Q: A tryptophan sits on a helix in the site this antibody Fv faces, on a DUF6455 domain-containing protein from Pseudooceanicola.

The target is: MPKLGHIHTHLNLVRRMGQATGVDLSEAMQAGQVTSPEWAEMVTNCRGCACADSCRGWLDQQSLAGRTDRAPDYCENTATFARLARVAAE

The starting Fv is: VH: EVQLVESGGGLVQPGGSLRLSCAASGFTDSFPEANWVRQAPGKGLEWVGQIFKRKYGDTTHYAESVKGRFTISRDDSKNSLYLQMNSLKTEDTAVYYCARVDSGQLSVDYWGQGTTVTVSS VL: DIVMTQTPLSLSVTPGQPASISCKSSQSLVYDEFFLYFNWVLQKPGQSPQRLIYEISNRASGVPDRFSGSGSGTDFTLKISRVEAEDVGVYYCMQILDDLTFGQGTKLEIK

This is the structural model for those sequences.
Amino acid sequence: MPKLGHIHTHLNLVRRMGQATGVDLSEAMQAGQVTSPEWAEMVTNCRGCACADSCRGWLDQQSLAGRTDRAPDYCENTATFARLARVAAE
Amino acid sequence: EVQLVESGGGLVQPGGSLRLSCAASGFTDSFPEANWVRQAPGKGLEWVGQIFKRKYGDTTHYAESVKGRFTISRDDSKNSLYLQMNSLKTEDTAVYYCARVDSGQLSVDYWGQGTTVTVSS
Amino acid sequence: DIVMTQTPLSLSVTPGQPASISCKSSQSLVYDEFFLYFNWVLQKPGQSPQRLIYEISNRASGVPDRFSGSGSGTDFTLKISRVEAEDVGVYYCMQILDDLTFGQGTKLEIK
Repeated sequence: MPKLGHIHTHLNLVRRMGQATGVDLSEAMQAGQVTSPEWAEMVTNCRGCACADSCRGWLDQQSLAGRTDRAPDYCENTATFARLARVAAE
Repeated sequence: EVQLVESGGGLVQPGGSLRLSCAASGFTDSFPEANWVRQAPGKGLEWVGQIFKRKYGDTTHYAESVKGRFTISRDDSKNSLYLQMNSLKTEDTAVYYCARVDSGQLSVDYWGQGTTVTVSS
Repeated sequence: DIVMTQTPLSLSVTPGQPASISCKSSQSLVYDEFFLYFNWVLQKPGQSPQRLIYEISNRASGVPDRFSGSGSGTDFTLKISRVEAEDVGVYYCMQILDDLTFGQGTKLEIK
């Protein structure tokens, strides 16, 4: 079992998952829709995820397909991405 | 009020075993990520291991000096964290602290009071 | 493993005078300006450790404003503008990027 994943890998995975689910995390931060503590928790959740390989494969499949309406169920941040996507649509 | 209370320390012979407990009170989420940290007499703080809560079971990591001998677990129904220590050595003599992580503030927000383990012939 | 190196290891200060403690990490603890994995921990005599400063410069609740933290990348500093008798103890720098690792500690004493 790996330790917590590398910070840069998981920063990239979280950003890619945002893009795949219709959430631009930079814009959400600037608009106050994601606070710094929430952002830190999202990255920590992702770094602790046992499904990083599955996540990477799913994202690779989505990179040419465009947006989808939800992150995979195994994503530690699924509920958070769903919330942010709703707020972004307003 | 918010508290972490360790227990289970004592005197044990080399090769023996002890189980430490850390009981949390006053938290809505007791241990999303937690660590055991120890301090040998007159020495600094030394990380022992961590447990990290996940959707599909917990993940644990250990310092090389204790790997294979110590096991961390938790029980959410009792708001408790555990350290099972086997094959104890004299160099394991220390005060053992549980340390709760707030991943939003990227810090240990609470430490317990410590429980003393003495490994001696 | 991420190595944390503190200087000095011992510090004797006249009450009312400033104190400064430095810590260096073997790799960056700052990512994307928001991910600040550096902390200061205080252990007063006979007590357990307690959170002092988190995310480089944020004082924990109840910590007086005479304590300040600063730094970036791999170099971090804790300053006490006016040392008081209650500040006696051992100060540890700590990283939380991967595992927890601590500096050796700086023992602060009053002259």

How should I read the comparisons?

A: Every structure and outcome here is predicted by a model, not measured. HC and LC mark the binder's heavy and light chains, and numbering runs sequentially along each chain. Each design is made from and compared with the baseline, the best one so far.

Q: Is LC L97D worth pursuing for binding?

A: No, it is predicted to bind far worse. LC L97, in CDR-L3, rests against target I7 while its backbone hydrogen-bonds to target R47. The variant has no reliable pose, but placing a charge beside a nonpolar isoleucine is probably costly.

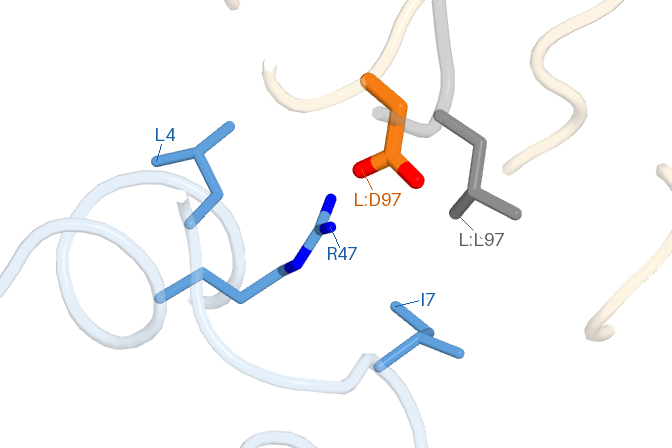
LC L97D laid onto the baseline pose, with the old side chain gray, the new one orange, and target L4, I7 and R47 blue. Only one of the repeated predictions is pictured each time, with dashes for its possible hydrogen bonds; some don't hold up in repeat predictions, and the text doesn't count them.

Q: Is LC Y31N likely to make the binder stickier?

A: No, it is expected to be less sticky. This CDR-L1 tyrosine lies against target I7 and H8. The new pose is uncertain, though a small amide presumably cannot cover the surface that a ring does.

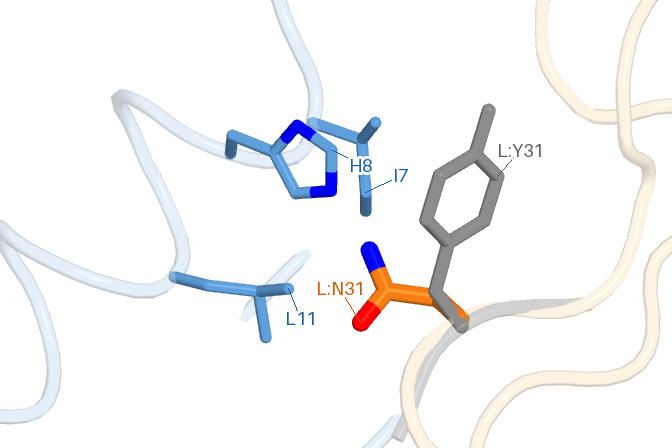
LC Y31N laid onto the baseline pose, near target I7, H8 and L11.

Q: Is LC D32E a stronger binder?

A: No, it is predicted to bind about as well. Both acids form a salt bridge from CDR-L1 to target R15, and the longer glutamate also reaches target L11. Nearby, LC F34 gains target S36 while LC F35 loses target V43. The trade appears even, and the aspartate stays.

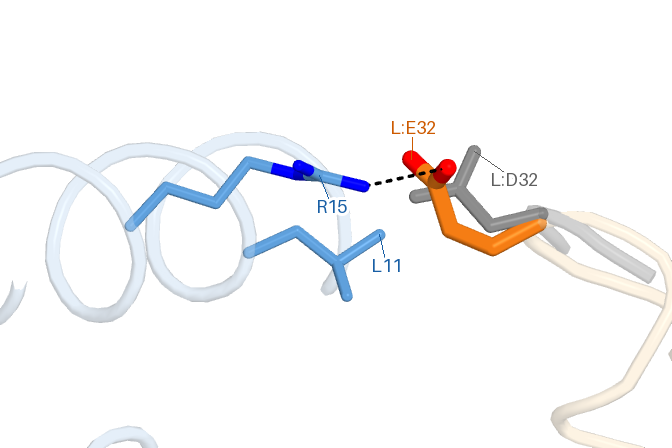
LC D32E beside target L11 and R15.

Q: Is LC F35Y worth pursuing?

A: No, its computed binding is worse. LC F35, in CDR-L1, sits among target L11, W39, A40 and V43, a hydrophobic patch that includes that tryptophan. The variant cannot be placed with confidence; its hydroxyl may add unwelcome bulk and polarity.

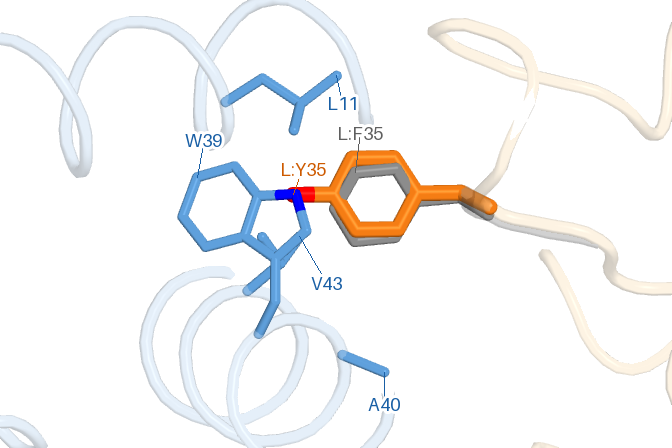
LC F35Y laid onto the baseline pose, among target L11, W39, A40 and V43.

Q: Would LC L97V make the binder stickier?

A: No, it is modelled as less sticky, and its pose is unresolved. Valine is still nonpolar, but being shorter and branched nearer the backbone, it may fit target I7 less well than leucine.

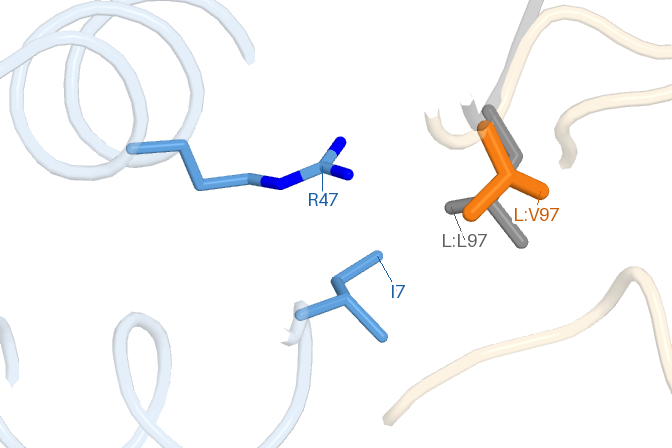
LC L97V beside target I7 and R47.

Q: Do LC D32L and LC D99N together give a stronger binder?

A: No, the prediction is a weaker one. The edits remove the charges that pair LC D32 with target R15 and LC D99, in CDR-L3, with target K3. Lost attraction is a plausible cause, but no dependable pose emerges, and neither edit can be blamed alone.

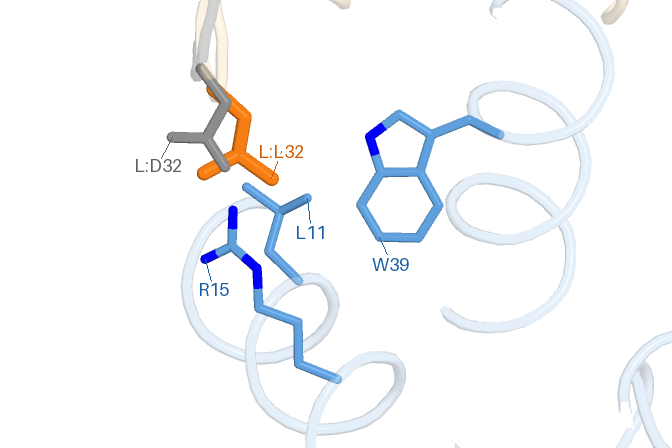
LC D32L laid onto the baseline pose, near target L11, R15 and W39.

Q: Is HC G104V with LC Y31Q worth pursuing?

A: No, predicted binding is far worse, with no settled pose. HC G104, in CDR-H3, only grazes target P37, A40 and E41, and valine could crowd that helix. Glutamine meanwhile removes the ring that meets target I7 and H8. Their effects cannot be separated here.

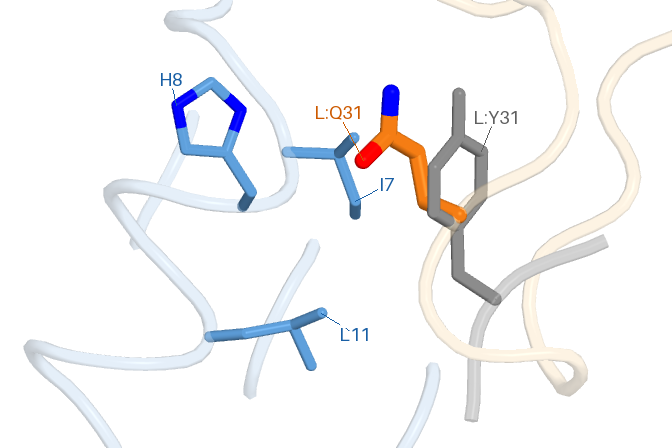
LC Y31Q near target I7, H8 and L11.

Q: Is HC D58T likely to make the binder stickier?

A: Yes, it is predicted to be stickier and becomes the baseline. Neither residue at this CDR-H2 position touches the target consistently, and HC K55 loses its packing against target E76. The contacts do not explain the gain.

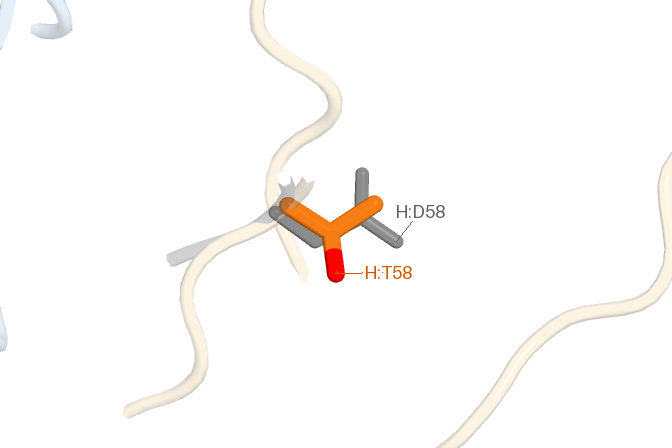
HC D58T, with no target residue close enough to draw.

Q: Is HC S103V a stronger binder?

A: No, it is computed to be far weaker. This CDR-H3 serine fits against target E41 and T44. The variant's placement is unclear, but a branched, nonpolar side chain may be too bulky or too greasy for those polar neighbours.

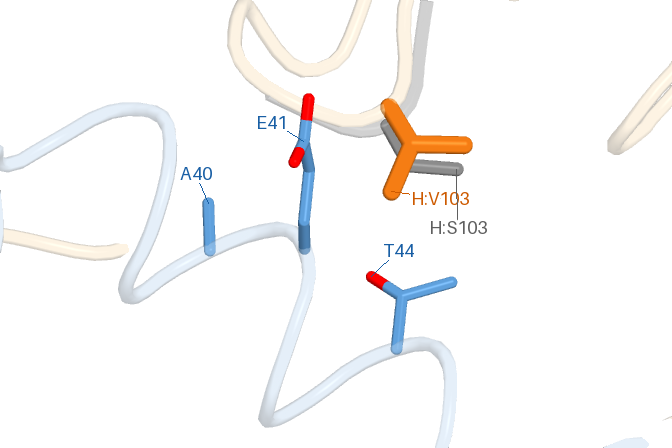
HC S103V beside target A40, E41 and T44.

Q: Is LC L97W worth pursuing?

A: No, it is predicted to bind worse. Leucine's contacts with target I7 and R47 give way to packing and a backbone-to-backbone hydrogen bond with target H8, and the pose shifts. HC P32 gains target T44, while HC E33 and HC F52 engage target R47. However, HC F52 leaves target T44 and G48, and HC K55 loses its hydrogen bond to target D73. Tryptophan seems too large for the original fit.

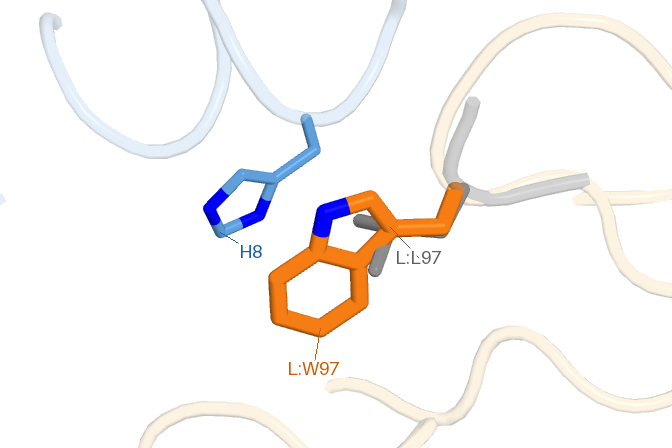
LC L97W beside target H8, with the old binder laid onto the new pose.

Q: Would HC L106F make the binder stickier?

A: No, it is expected to be less sticky. This CDR-H3 leucine leans on target A40. The variant lacks a trustworthy pose, but a rigid ring may not fit so close to the helix.

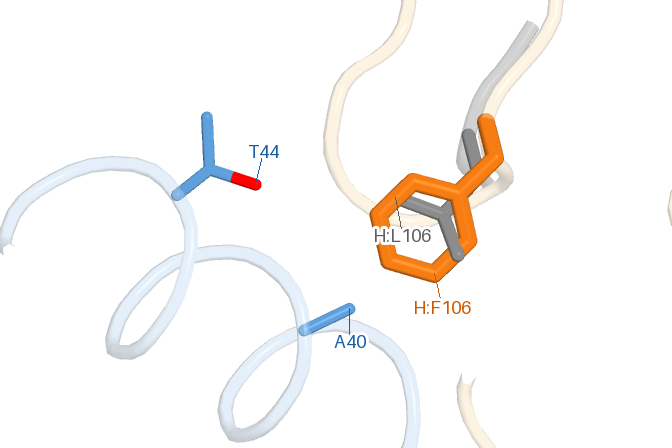
HC L106F near target A40 and T44.

Q: Does HC R54Y give a stronger binder?

A: No, a far weaker one is predicted. In the baseline, this CDR-H2 arginine lies along target G48 and A50. Tyrosine leaves the pose in doubt, perhaps because a stiff, neutral ring cannot follow that surface as a flexible, charged chain can.

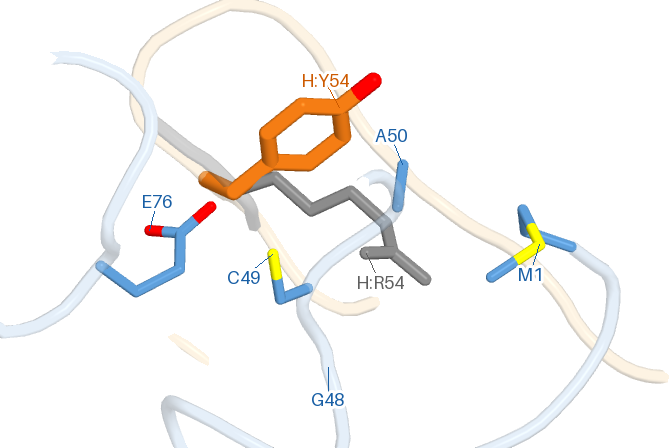
HC R54Y laid onto the baseline pose, near target M1, G48, C49, A50 and E76.

Q: Is LC F35L worth pursuing?

A: Yes, it is predicted to bind far better and joins HC D58T in the baseline. Leucine meets the same target L11, W39, A40 and V43 as phenylalanine. LC D32 trades its salt bridge with target R15 for a hydrogen bond to target W39, LC F34 gains target S36, and LC D98 loses its packing and salt bridge with target K3. Since tyrosine fares worse, the patch seems to prefer a smaller, more adaptable hydrophobic group.

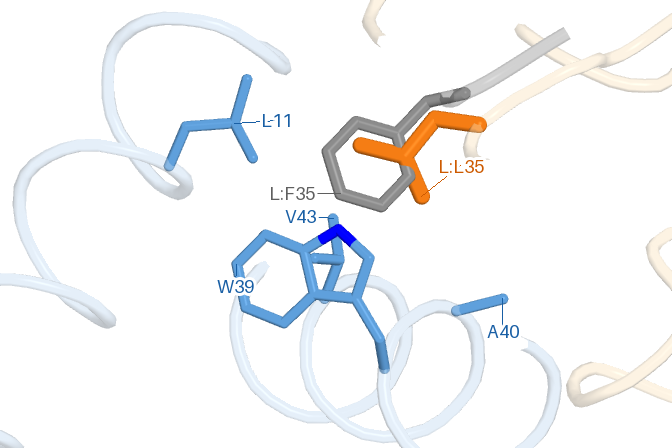
LC F35L among target L11, W39, A40 and V43.

Q: Are HC P32K and HC E33M together likely to make it stickier?

A: Yes, the pair is modelled as stickier, and both CDR-H1 edits enter the baseline. Where proline has no lasting contact, lysine forms a salt bridge with target E41 and a hydrogen bond to target N45. Where glutamate only brushes target K3, methionine settles against target L4. HC R54 also gains target C49, while HC Y56 loses target Y74. Both new side chains suit their partners, so neither takes sole credit.

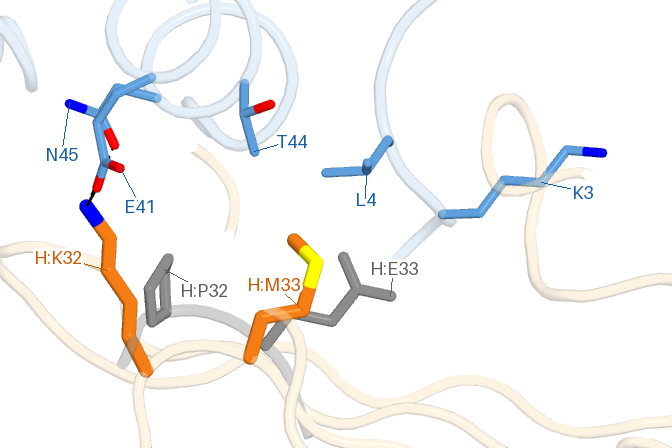
HC P32K and HC E33M with target K3, L4, E41, T44 and N45.

Q: Is LC Y31H a stronger binder?

A: No, its predicted binding is about the same, so tyrosine stays. Histidine keeps the packing with target I7 and hydrogen-bonds to target H8, while HC R54 loses target C49. Set beside asparagine's result, this suggests that a flat ring matters here.

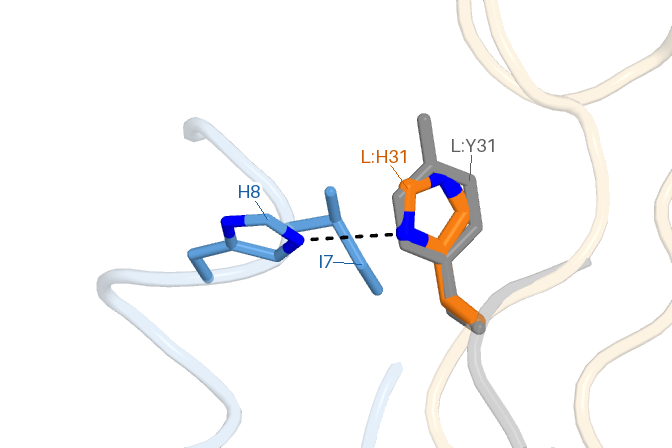
LC Y31H beside target I7 and H8.

Q: Is HC V108I worth pursuing?

A: Not for binding, which is computed to be about unchanged, so the baseline stands. Neither side chain at this CDR-H3 position steadily meets the target, which may be why the extra carbon matters little. Elsewhere, HC R54 loses contact with target C49.

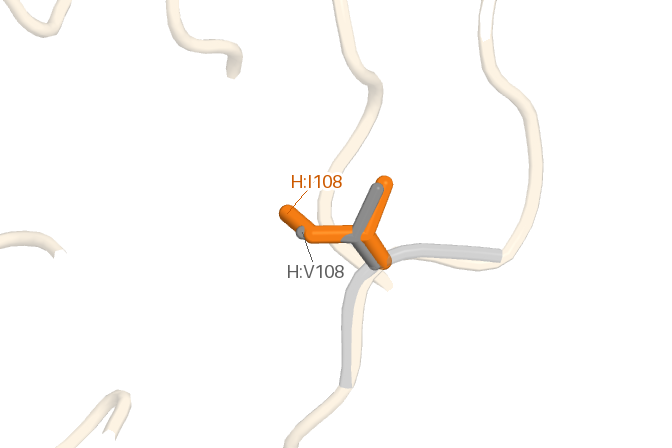
HC V108I, with no target residue near enough to show.

Q: Is LC F34Y likely to make the binder stickier?

A: No, little change is predicted, and phenylalanine stays. Both rings reach from CDR-L1 to target M29 and S36. Tyrosine adds target W39, but HC F52 loses target L4, possibly offsetting it.

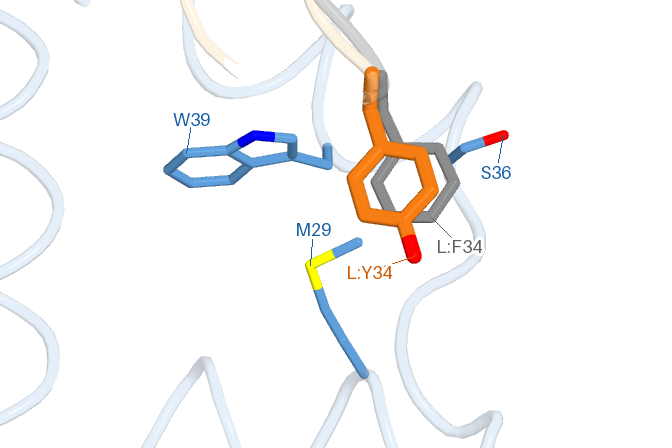
LC F34Y beside target M29, S36 and W39.

Q: Which design is best overall?

A: The one carrying HC P32K, HC E33M, HC D58T and LC F35L. It is predicted to bind far better than the start, with a confidently modelled interface.

Its sequence is: VH: EVQLVESGGGLVQPGGSLRLSCAASGFTDSFKMANWVRQAPGKGLEWVGQIFKRKYGTTTHYAESVKGRFTISRDDSKNSLYLQMNSLKTEDTAVYYCARVDSGQLSVDYWGQGTTVTVSS VL: DIVMTQTPLSLSVTPGQPASISCKSSQSLVYDEFLLYFNWVLQKPGQSPQRLIYEISNRASGVPDRFSGSGSGTDFTLKISRVEAEDVGVYYCMQILDDLTFGQGTKLEIK

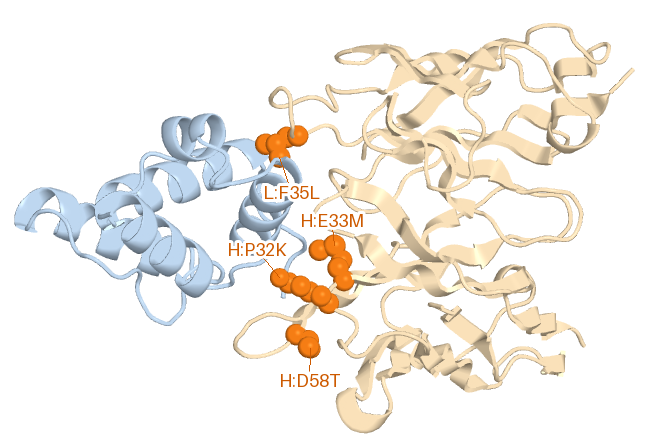
The whole final complex, with the target pale blue, the binder pale orange and side chains that differ from the start as orange spheres.

Q: What does this target want from a binder?

A: The predictions favor closely fitted nonpolar contacts: leucine rather than an aromatic ring at LC 35 for the patch around target W39, leucine at LC 97 against target I7, and leucine at HC 106 against target A40. Rings suit the neighbouring surfaces, with tyrosine or histidine at LC 31 and phenylalanine or tyrosine at LC 34.

They also favor HC K32 and HC M33 as a pair, facing target E41 and L4 respectively, along with a small serine at HC 103 and arginine at HC 54 beside target G48 to A50. HC K55 supplies hydrogen bonds to the target loop from D73 to E76. Either acid is tolerated at LC 32, and threonine is preferred to aspartate at HC 58 despite making no steady contact.

The predictions argue against charge or a change of size at LC 97, an amide at LC 31, tyrosine at LC 35 or HC 54, extra bulk at HC 103 or HC 106, and neutralizing LC D32 and LC D99 together.